Target, a DUF427 domain-containing protein from Pseudomonadota: MSKSPGHQQWPEHKVQEQHLDQRVQVEINDEVVTESNDVIKVDEDHCPSRYYFPRSDVRMDKLEQSPATTKCPFKGAAHYYHLNLGDKKFEDAVWTYEEPYEEHRELKDRLAFYDDKFPDIHIELGYQE

Starting binder, a 67-residue minibinder: QQRRRRRQRQREERAKLRYFGFLFIEFLKALNRKLEQGKITKEEAKEELEETLKNMEEWMKDYRPNQ

Backbone model:
């Protein structure tokens, strides 16, 4: 497991992970695609918050593997899924880090949703109930 | 449809440039502080700048904003 070259080169750049105590729901066009109480919130400098869900809580039957891959200097190589709901397809709307850098090992295999790119994707945080 | 996708790509390009712009500014400020404090030589600063530019060019190729 490799250390992040980004954190080595920019030691003051923050990528903070927080296990949430709240239930979090992802809803797309009134359909719930995940609901979890095991979510990691990531706050990275100059980025919107991201929410990372365990695969066991995500409707994996709605995900189609994409050939797309990207690199984050801090978190690692990202792999993408298309999200299919009815006759709508949200291309590369979901990503995962299969081999994150050491500093972010808890994100391994979790799924995150591109709600800033796709307005139909709504992430809702619940109050404690 | 195509007009909306073109605007989205333009937003993503701007977001990518903004993100790496912040990283570059942070680097330059740190580099300047080291020079003012006498912690590195001009030659060492040049080497650090060249390495950082090379690394940033590589990362920018495969980066998508805000992931």
């Amino acid at each position: 497991m490799s250390k992040s070259p980004g954190h080595q080169q920019w030691p003051e750049h923050k990528v903070q992970e927080q296990h949430l105590d709240q239930r979090v729901q992802v809803e797309i066009n009134d359909e719930v695609v995940t609901e979890s109480n095991d979510v990691i919130k990531v706050d990275e400098d100059h980025c919107p918050s991201r929410y990372y869900f365990p695969r066991s809580d995500v409707r994996m039957d709605k995900l189609e593997q994409s050939p797309a891959t990207t690199k984050c200097p801090f978190k690692g190589a990202a792999h993408y899924y298309h999200l299919n709901l009815g006759d709508k397809k949200f291309e590369d709307a979901v990503w995962t880090y299969e081999e994150p850098y050491e500093e972010h090992r808890e994100l391994k295999d979790r799924l995150a949703f591109y709600d800033d790119k796709f307005p139909d994707i709504h992430i809702e945080l619940g109050y404690q109930e | 449809q195509q007009r909306r996708r073109r605007r989205q790509r333009q937003r993503e390009e701007r977001a990518k440039l903004r993100y790496f712009g912040f990283l570059f500014i942070e680097f330059l400020k740190a580099l300047n502080r080291k020079l003012e404090q006498g912690k590195i030589t001009k030659e060492e600063a040049k080497e650090e700048l060249e390495e950082t530019l090379k690394n940033m060019e590589e990362w920018m190729k495969d980066y998508r904003p805000n992931q």

The site combined a largely nonpolar patch, formed by target Trp10, Pro73 and Phe74, with a polar edge at Glu44 and His46 and an aromatic-rich region around Tyr80, Trp95 and Tyr114. The binder's two helices covered the patch and the edge, while its C-terminal loop reached the aromatic region. All structures and outcomes described here were computed, and none was measured.

The first mutant carried p.Thr52Asp, and predicted affinity increased. In the binder's second helix, threonine had hydrogen-bonded to target Gln9. Aspartate kept that bond and also touched and bonded to target Trp10, which gave up its bond to the backbone of binder Leu23. The carboxylate was probably a better partner for the indole NH. This mutant became the running best.

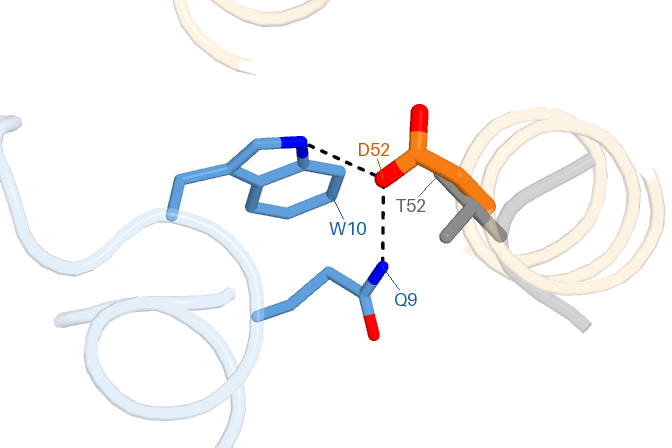
The p.Thr52Asp edit beside target Gln9 and Trp10, with the old side chain gray, the new one orange and target residues blue. In every panel, a dashed line is a polar contact in that particular model; the text counts only contacts that most of the models share.

Together, p.Met56Ala and p.Arg64Lys were predicted to impair binding. Alanine still touched target Trp10, though it offered less surface than methionine. In the loop, lysine kept the salt bridge to target Asp92 but sat near the like charge of Lys117. Either change could have been responsible.

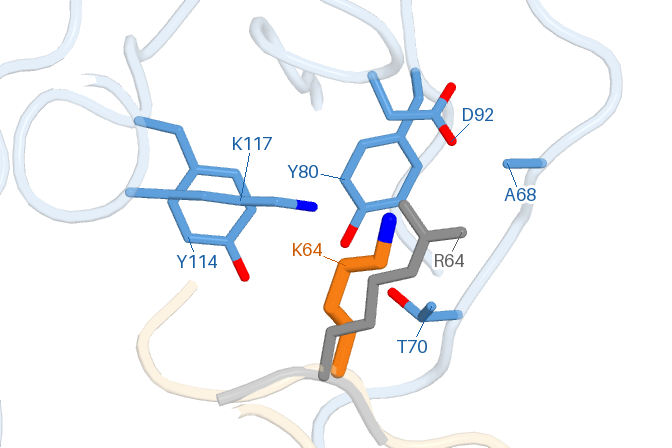
The p.Arg64Lys edit among target Thr70, Tyr80, Asp92 and Lys117.

With p.Asp52Phe, p.Asp62Ser and p.Arg64Tyr, predicted affinity fell sharply. Phenylalanine lay against target Trp10 but could not make aspartate's hydrogen bonds. Serine lost the backbone pairing with target Lys71, and tyrosine retained target Thr70 while leaving Tyr80 and Asp92. The cost could not be assigned to any one edit.

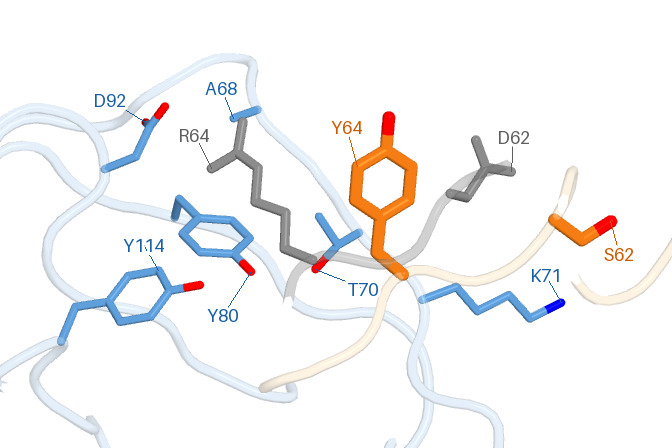
The p.Arg64Tyr and p.Asp62Ser edits near target Thr70, Lys71, Tyr80 and Asp92.

The loop edit p.Pro65Met left predicted affinity about the same and was not kept. Both residues bonded to target Tyr114 through the backbone, which may explain why the side chain mattered little.

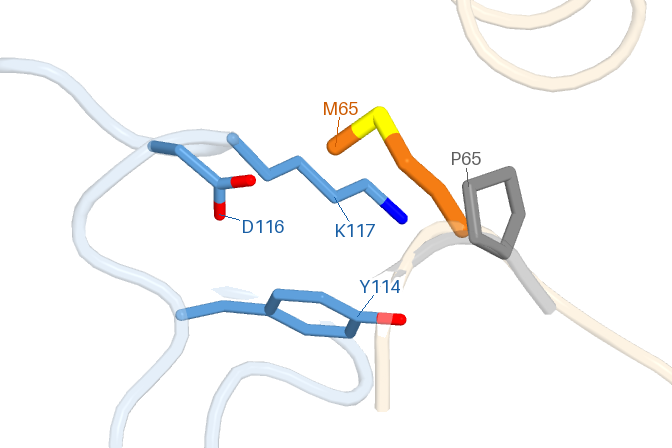
The p.Pro65Met edit with target Tyr114, Asp116 and Lys117.

A mutant combining p.Asp52Arg, p.Met56Ile and p.Arg64Leu was strongly disfavored by the calculation. Arginine bonded to the backbone of target Gln9, but the bond to Trp10 disappeared, as expected when a donor replaces an acceptor. Isoleucine still met that ring. Leucine gained a backbone bond to target Lys71 while forfeiting Tyr80 and the Asp92 salt bridge.

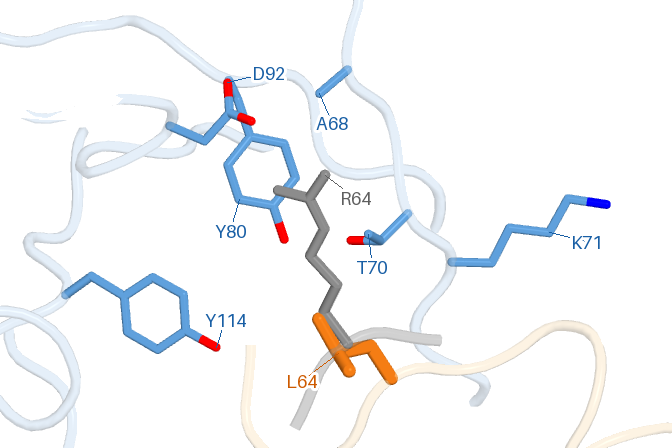
The p.Arg64Leu edit near target Thr70, Lys71, Tyr80 and Asp92.

For p.Tyr19Arg, in the first helix, the predicted effect was strongly negative. Tyrosine had rested against target His13, Glu44 and Cys47 and hydrogen-bonded to Glu44. Arginine formed a salt bridge with that glutamate, but packed only against Cys47 and brought its charge near target Lys75. An ion pair apparently could not replace a well-seated phenol ring.

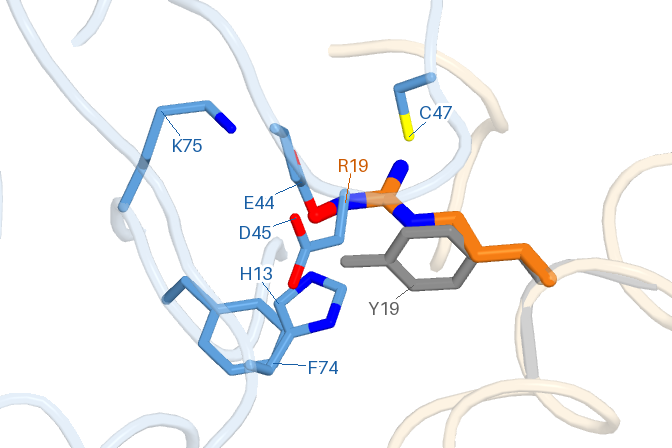
The p.Tyr19Arg edit among target His13, Glu44, Cys47 and Lys75.

The calculation was essentially indifferent to p.Arg33Lys, which was not carried forward. Arginine in the first helix had formed a salt bridge with target Glu12, whereas lysine found no lasting partner. That bridge therefore seemed dispensable.

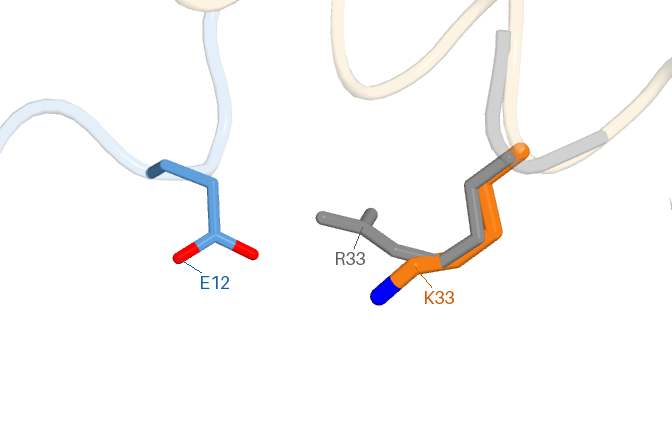
The p.Arg33Lys edit opposite target Glu12.

After p.Asn66Ser, predicted affinity hardly moved, and the running best stood. Serine lost the hydrogen bond to target Asp116 but preserved the Pro48 contact and the backbone bond to Arg50, and it also met Cys47. The gains and losses may have balanced.

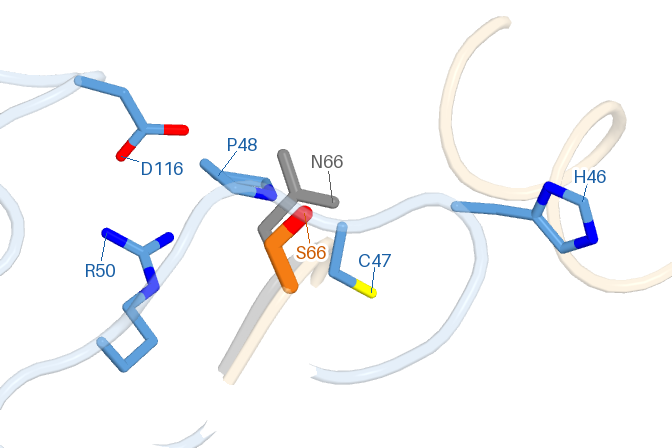
The p.Asn66Ser edit with target Cys47, Pro48, Arg50 and Asp116.

At the binder's C-terminus, p.Gln67Arg decreased predicted affinity. Glutamine had hydrogen-bonded to target Thr70, Tyr80 and the Lys71 backbone while touching Cys72 and Trp95. Arginine held on to only Tyr80 and Trp95, suggesting that a long, charged side chain fitted this space poorly.

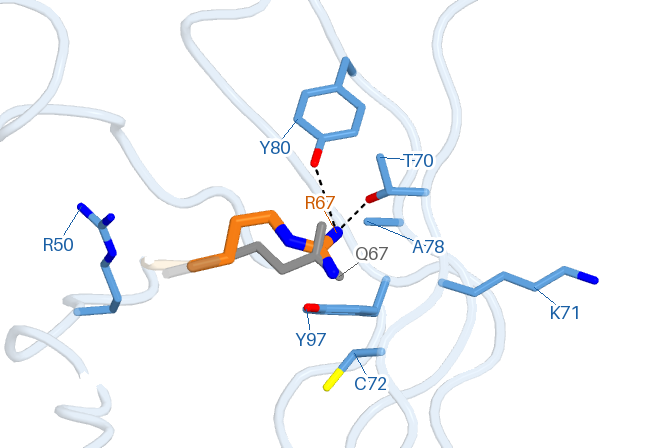
The p.Gln67Arg edit among target Thr70, Lys71, Cys72 and Tyr80.

Pairing p.Tyr19Lys with p.Tyr63Leu was predicted to impair binding severely. Lysine, like arginine before it, formed a salt bridge with target Glu44 but lost the ring's packing against His13 and Glu44. Leucine in the loop touched target Cys72 instead of Pro73. The earlier result pointed toward the loss of binder Tyr19, although this mutant did not isolate it.

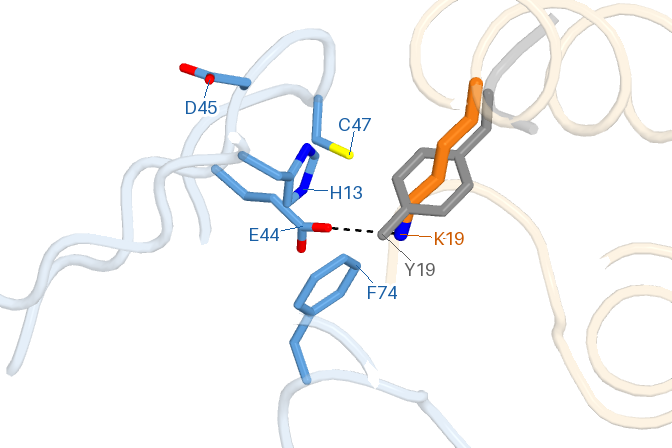
The p.Tyr19Lys edit beside target His13, Glu44 and Cys47.

When p.Tyr19Asn, p.Phe27Leu and p.Asp62Leu came together, predicted affinity fell steeply. The edits removed the ring beside target Glu44, a phenylalanine that grazed target Gln9 and Trp10, and the aspartate against target Lys71. The mutant could not be placed reliably on the target, so its new contacts were unknown.

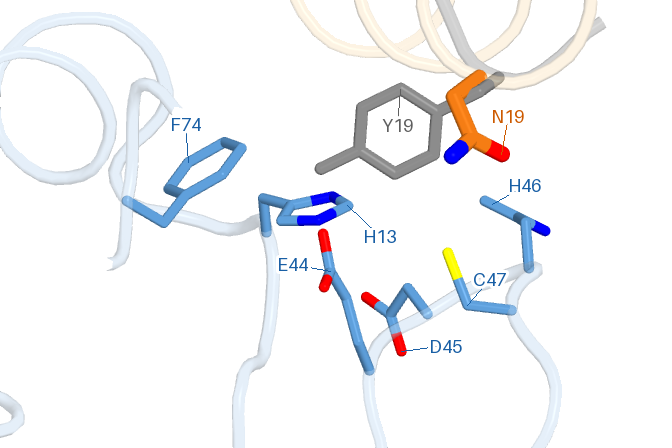
The p.Tyr19Asn edit with target His13, Glu44 and Cys47.

The loop edits p.Tyr63Thr and p.Gln67Val were favored by the calculation. Threonine exchanged tyrosine's packing against target Pro73 for a hydrogen bond to the Lys71 backbone. Valine gave up glutamine's side-chain bonds but nestled against target Trp95 and Tyr114, while its backbone bonded to target Lys75 and Tyr97. A compact hydrophobic group plausibly suited these aromatic neighbors, though neither edit was tested alone. Both entered the running best.

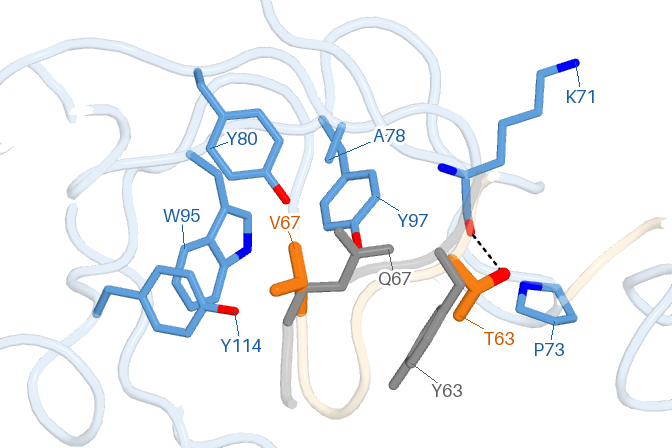
The p.Gln67Val and p.Tyr63Thr edits among target Lys71, Pro73, Trp95, Tyr97 and Tyr114.

On that background, p.Glu12Asp, p.Met56Gln and p.Val67Ala had a strongly negative predicted effect. Binder Asp12 preserved the salt bridge to target Lys117. Glutamine still touched target Trp10, but with a polar amide replacing the thioether. Alanine kept valine's backbone bonds yet no longer reached target Tyr114. Poorer hydrophobic packing at either place was a possible cause.

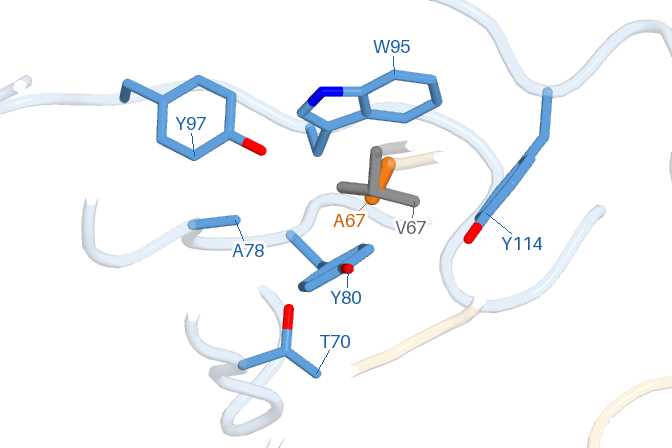
The p.Val67Ala edit beside target Trp95, Tyr97 and Tyr114.

With the helical edits p.Phe22His, p.Leu23Ile and p.Asn55Ile, predicted affinity rose. Histidine stayed against target His46, and binder Ile23 kept leucine's contacts with target Trp10, His13 and Phe74. Binder Ile55 traded a hydrogen bond to target Gln9 for packing against Trp10, and binder Phe27 also settled onto that ring. Fuller burial of the indole may have helped, but the credit belonged to the set, which joined the running best.

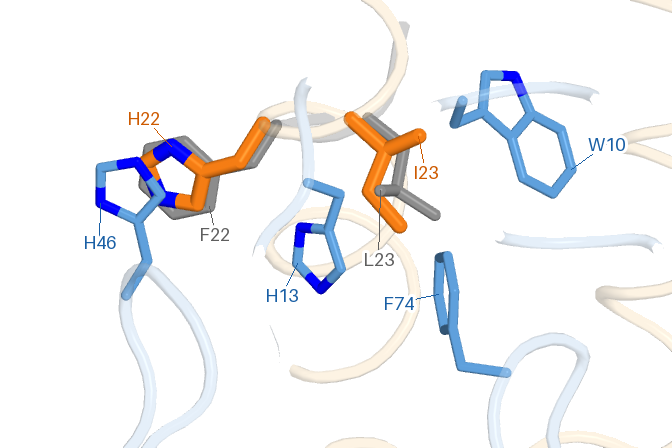
The p.Leu23Ile and p.Phe22His edits with target Trp10, His13, His46 and Phe74.

The mutant bearing p.His22Gln and p.Trp59Glu was disfavored by the calculation. Glutamine maintained the contact with target His46. Tryptophan in the second helix had spanned target Pro5, Trp10, Lys71, Cys72 and Pro73, whereas glutamate packed against only Trp10 and Pro73. Its new salt bridge to Lys71 perhaps failed to repay the loss of so broad a surface.

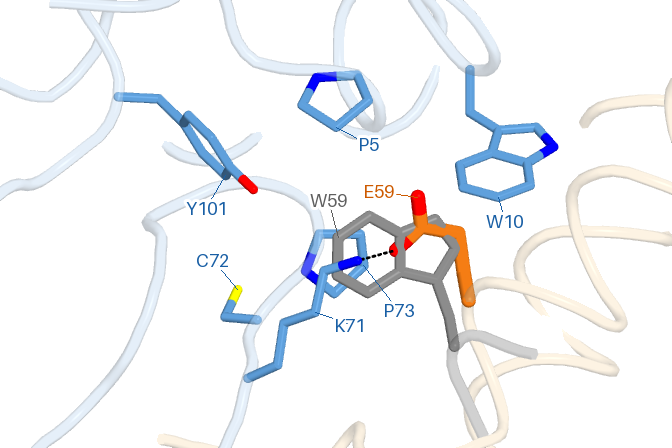
The p.Trp59Glu edit among target Pro5, Trp10, Lys71, Cys72 and Pro73.

For p.Glu26Pro, p.Ala30Val and p.Asp62Asn, the predicted effect was roughly neutral, and none was kept. Proline preserved the contact with target Glu12, which valine met more fully than alanine had. Asparagine retained the backbone pairing with target Lys71 and added a bond to the Thr69 backbone. The extra contacts brought no evident net benefit.

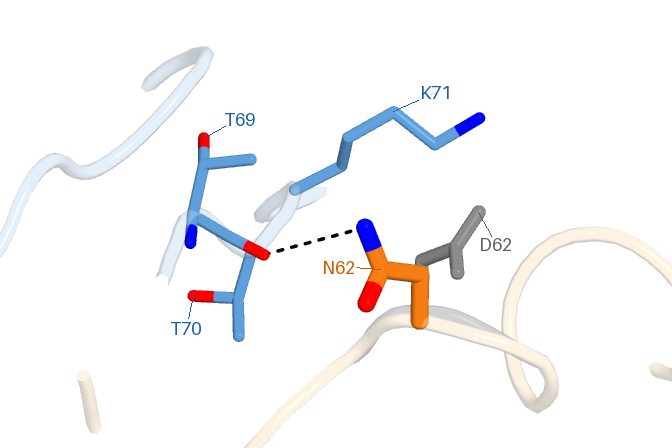
The p.Asp62Asn edit alongside target Thr69, Thr70 and Lys71.

Combining p.Tyr19Thr and p.Ile55Leu greatly decreased predicted affinity. Threonine had a hydroxyl but evidently lacked tyrosine's reach, losing target Glu44 and only brushing His13 and Cys47. Leucine kept target Gln9 but lost Trp10, so both helices gave up contact.

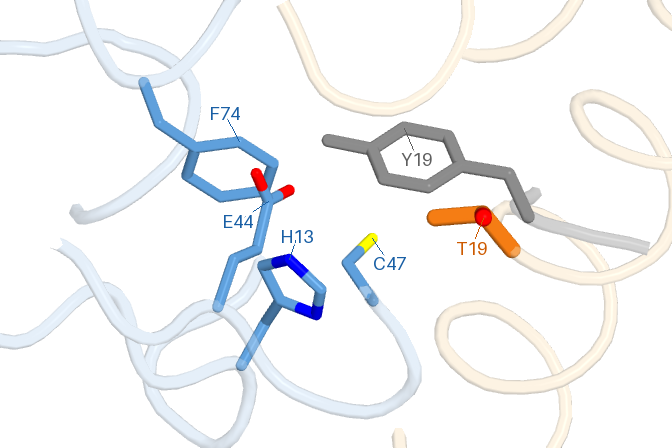
The p.Tyr19Thr edit near target His13, Glu44, Cys47 and Phe74.

The edits p.Glu12Asp, p.Glu26Met and p.Val67Ala were predicted to impair binding. This time binder Asp12 did not hold the salt bridge to target Lys117. Methionine touched target Glu12 as its predecessor had, and alanine again fell short of target Tyr114. Because the aspartate and alanine edits had once more appeared together, their effects could not be separated.

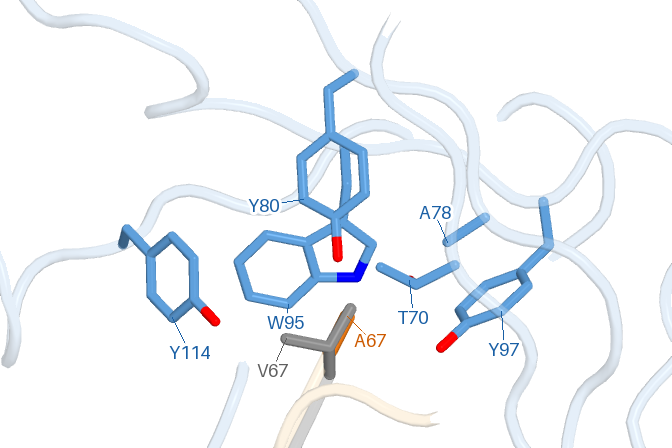
The p.Val67Ala edit among target Tyr80, Trp95, Tyr97 and Tyr114.

With p.Glu12Tyr, p.His22Ile and p.Asn66Lys, predicted affinity fell far below that of the running best. The replaced residues had supplied the salt bridge to target Lys117, packing against His46, and hydrogen bonds to Pro48 and Arg50. No trustworthy bound arrangement emerged, so the contacts could not reveal the cause.

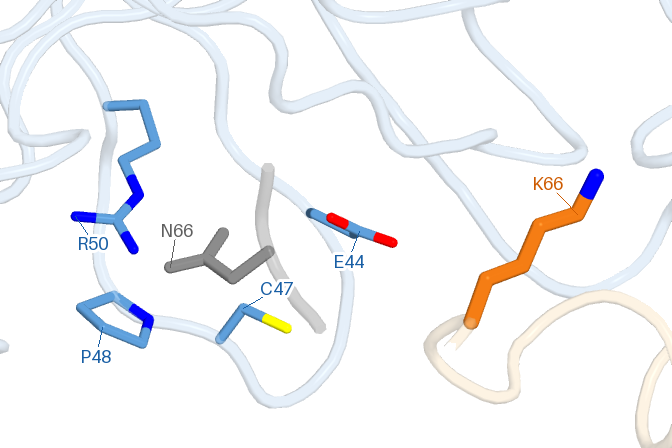
The p.Asn66Lys edit, laid onto the earlier design's pose, near target Glu44, Cys47, Pro48 and Arg50.

The overall best design carried p.Phe22His, p.Leu23Ile, p.Thr52Asp, p.Asn55Ile, p.Tyr63Thr and p.Gln67Val. The calculation favored it far above the start and modelled its interface with confidence.

Its sequence: QQRRRRRQRQREERAKLRYFGHIFIEFLKALNRKLEQGKITKEEAKEELEEDLKIMEEWMKDTRPNV

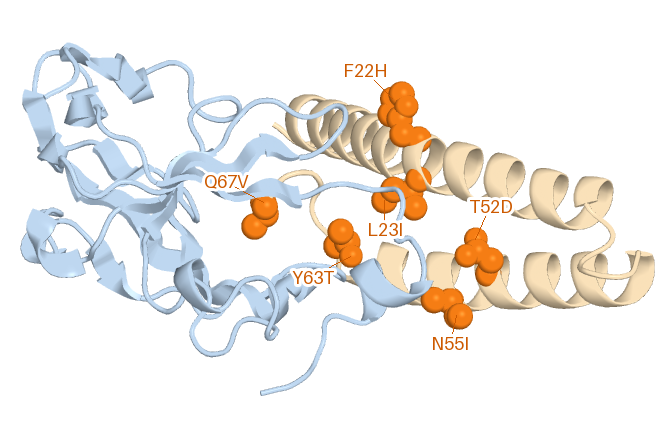
The whole final complex, with the target pale blue, the binder pale orange and side chains that differ from the start as orange spheres.

The predictions favored a binder that surrounded target Trp10, with a hydrogen-bond acceptor at binder Asp52 and hydrophobic surface from Ile23, Phe27, Ile55, Met56 and Trp59. They favored tyrosine at binder position 19, providing both a ring for packing and a hydroxyl within reach of target Glu44. Toward the binder's tail, they favored backbone pairing with target Lys71 at position 62, followed by Thr63, Arg64 and a compact Val67 against target Trp95 and Tyr114. Among the gains, only Asp52 was isolated by a single edit, while binder positions 33, 65 and 66 each tolerated a substitution. The calculations disfavored trading the binder's aromatic packing at 19 or 59 for salt bridges, as well as placing arginine at 67. On the weaker evidence of combined edits, they also argued against bulky residues at 52, small or polar ones at 56, replacements for Arg64 and alanine at 67.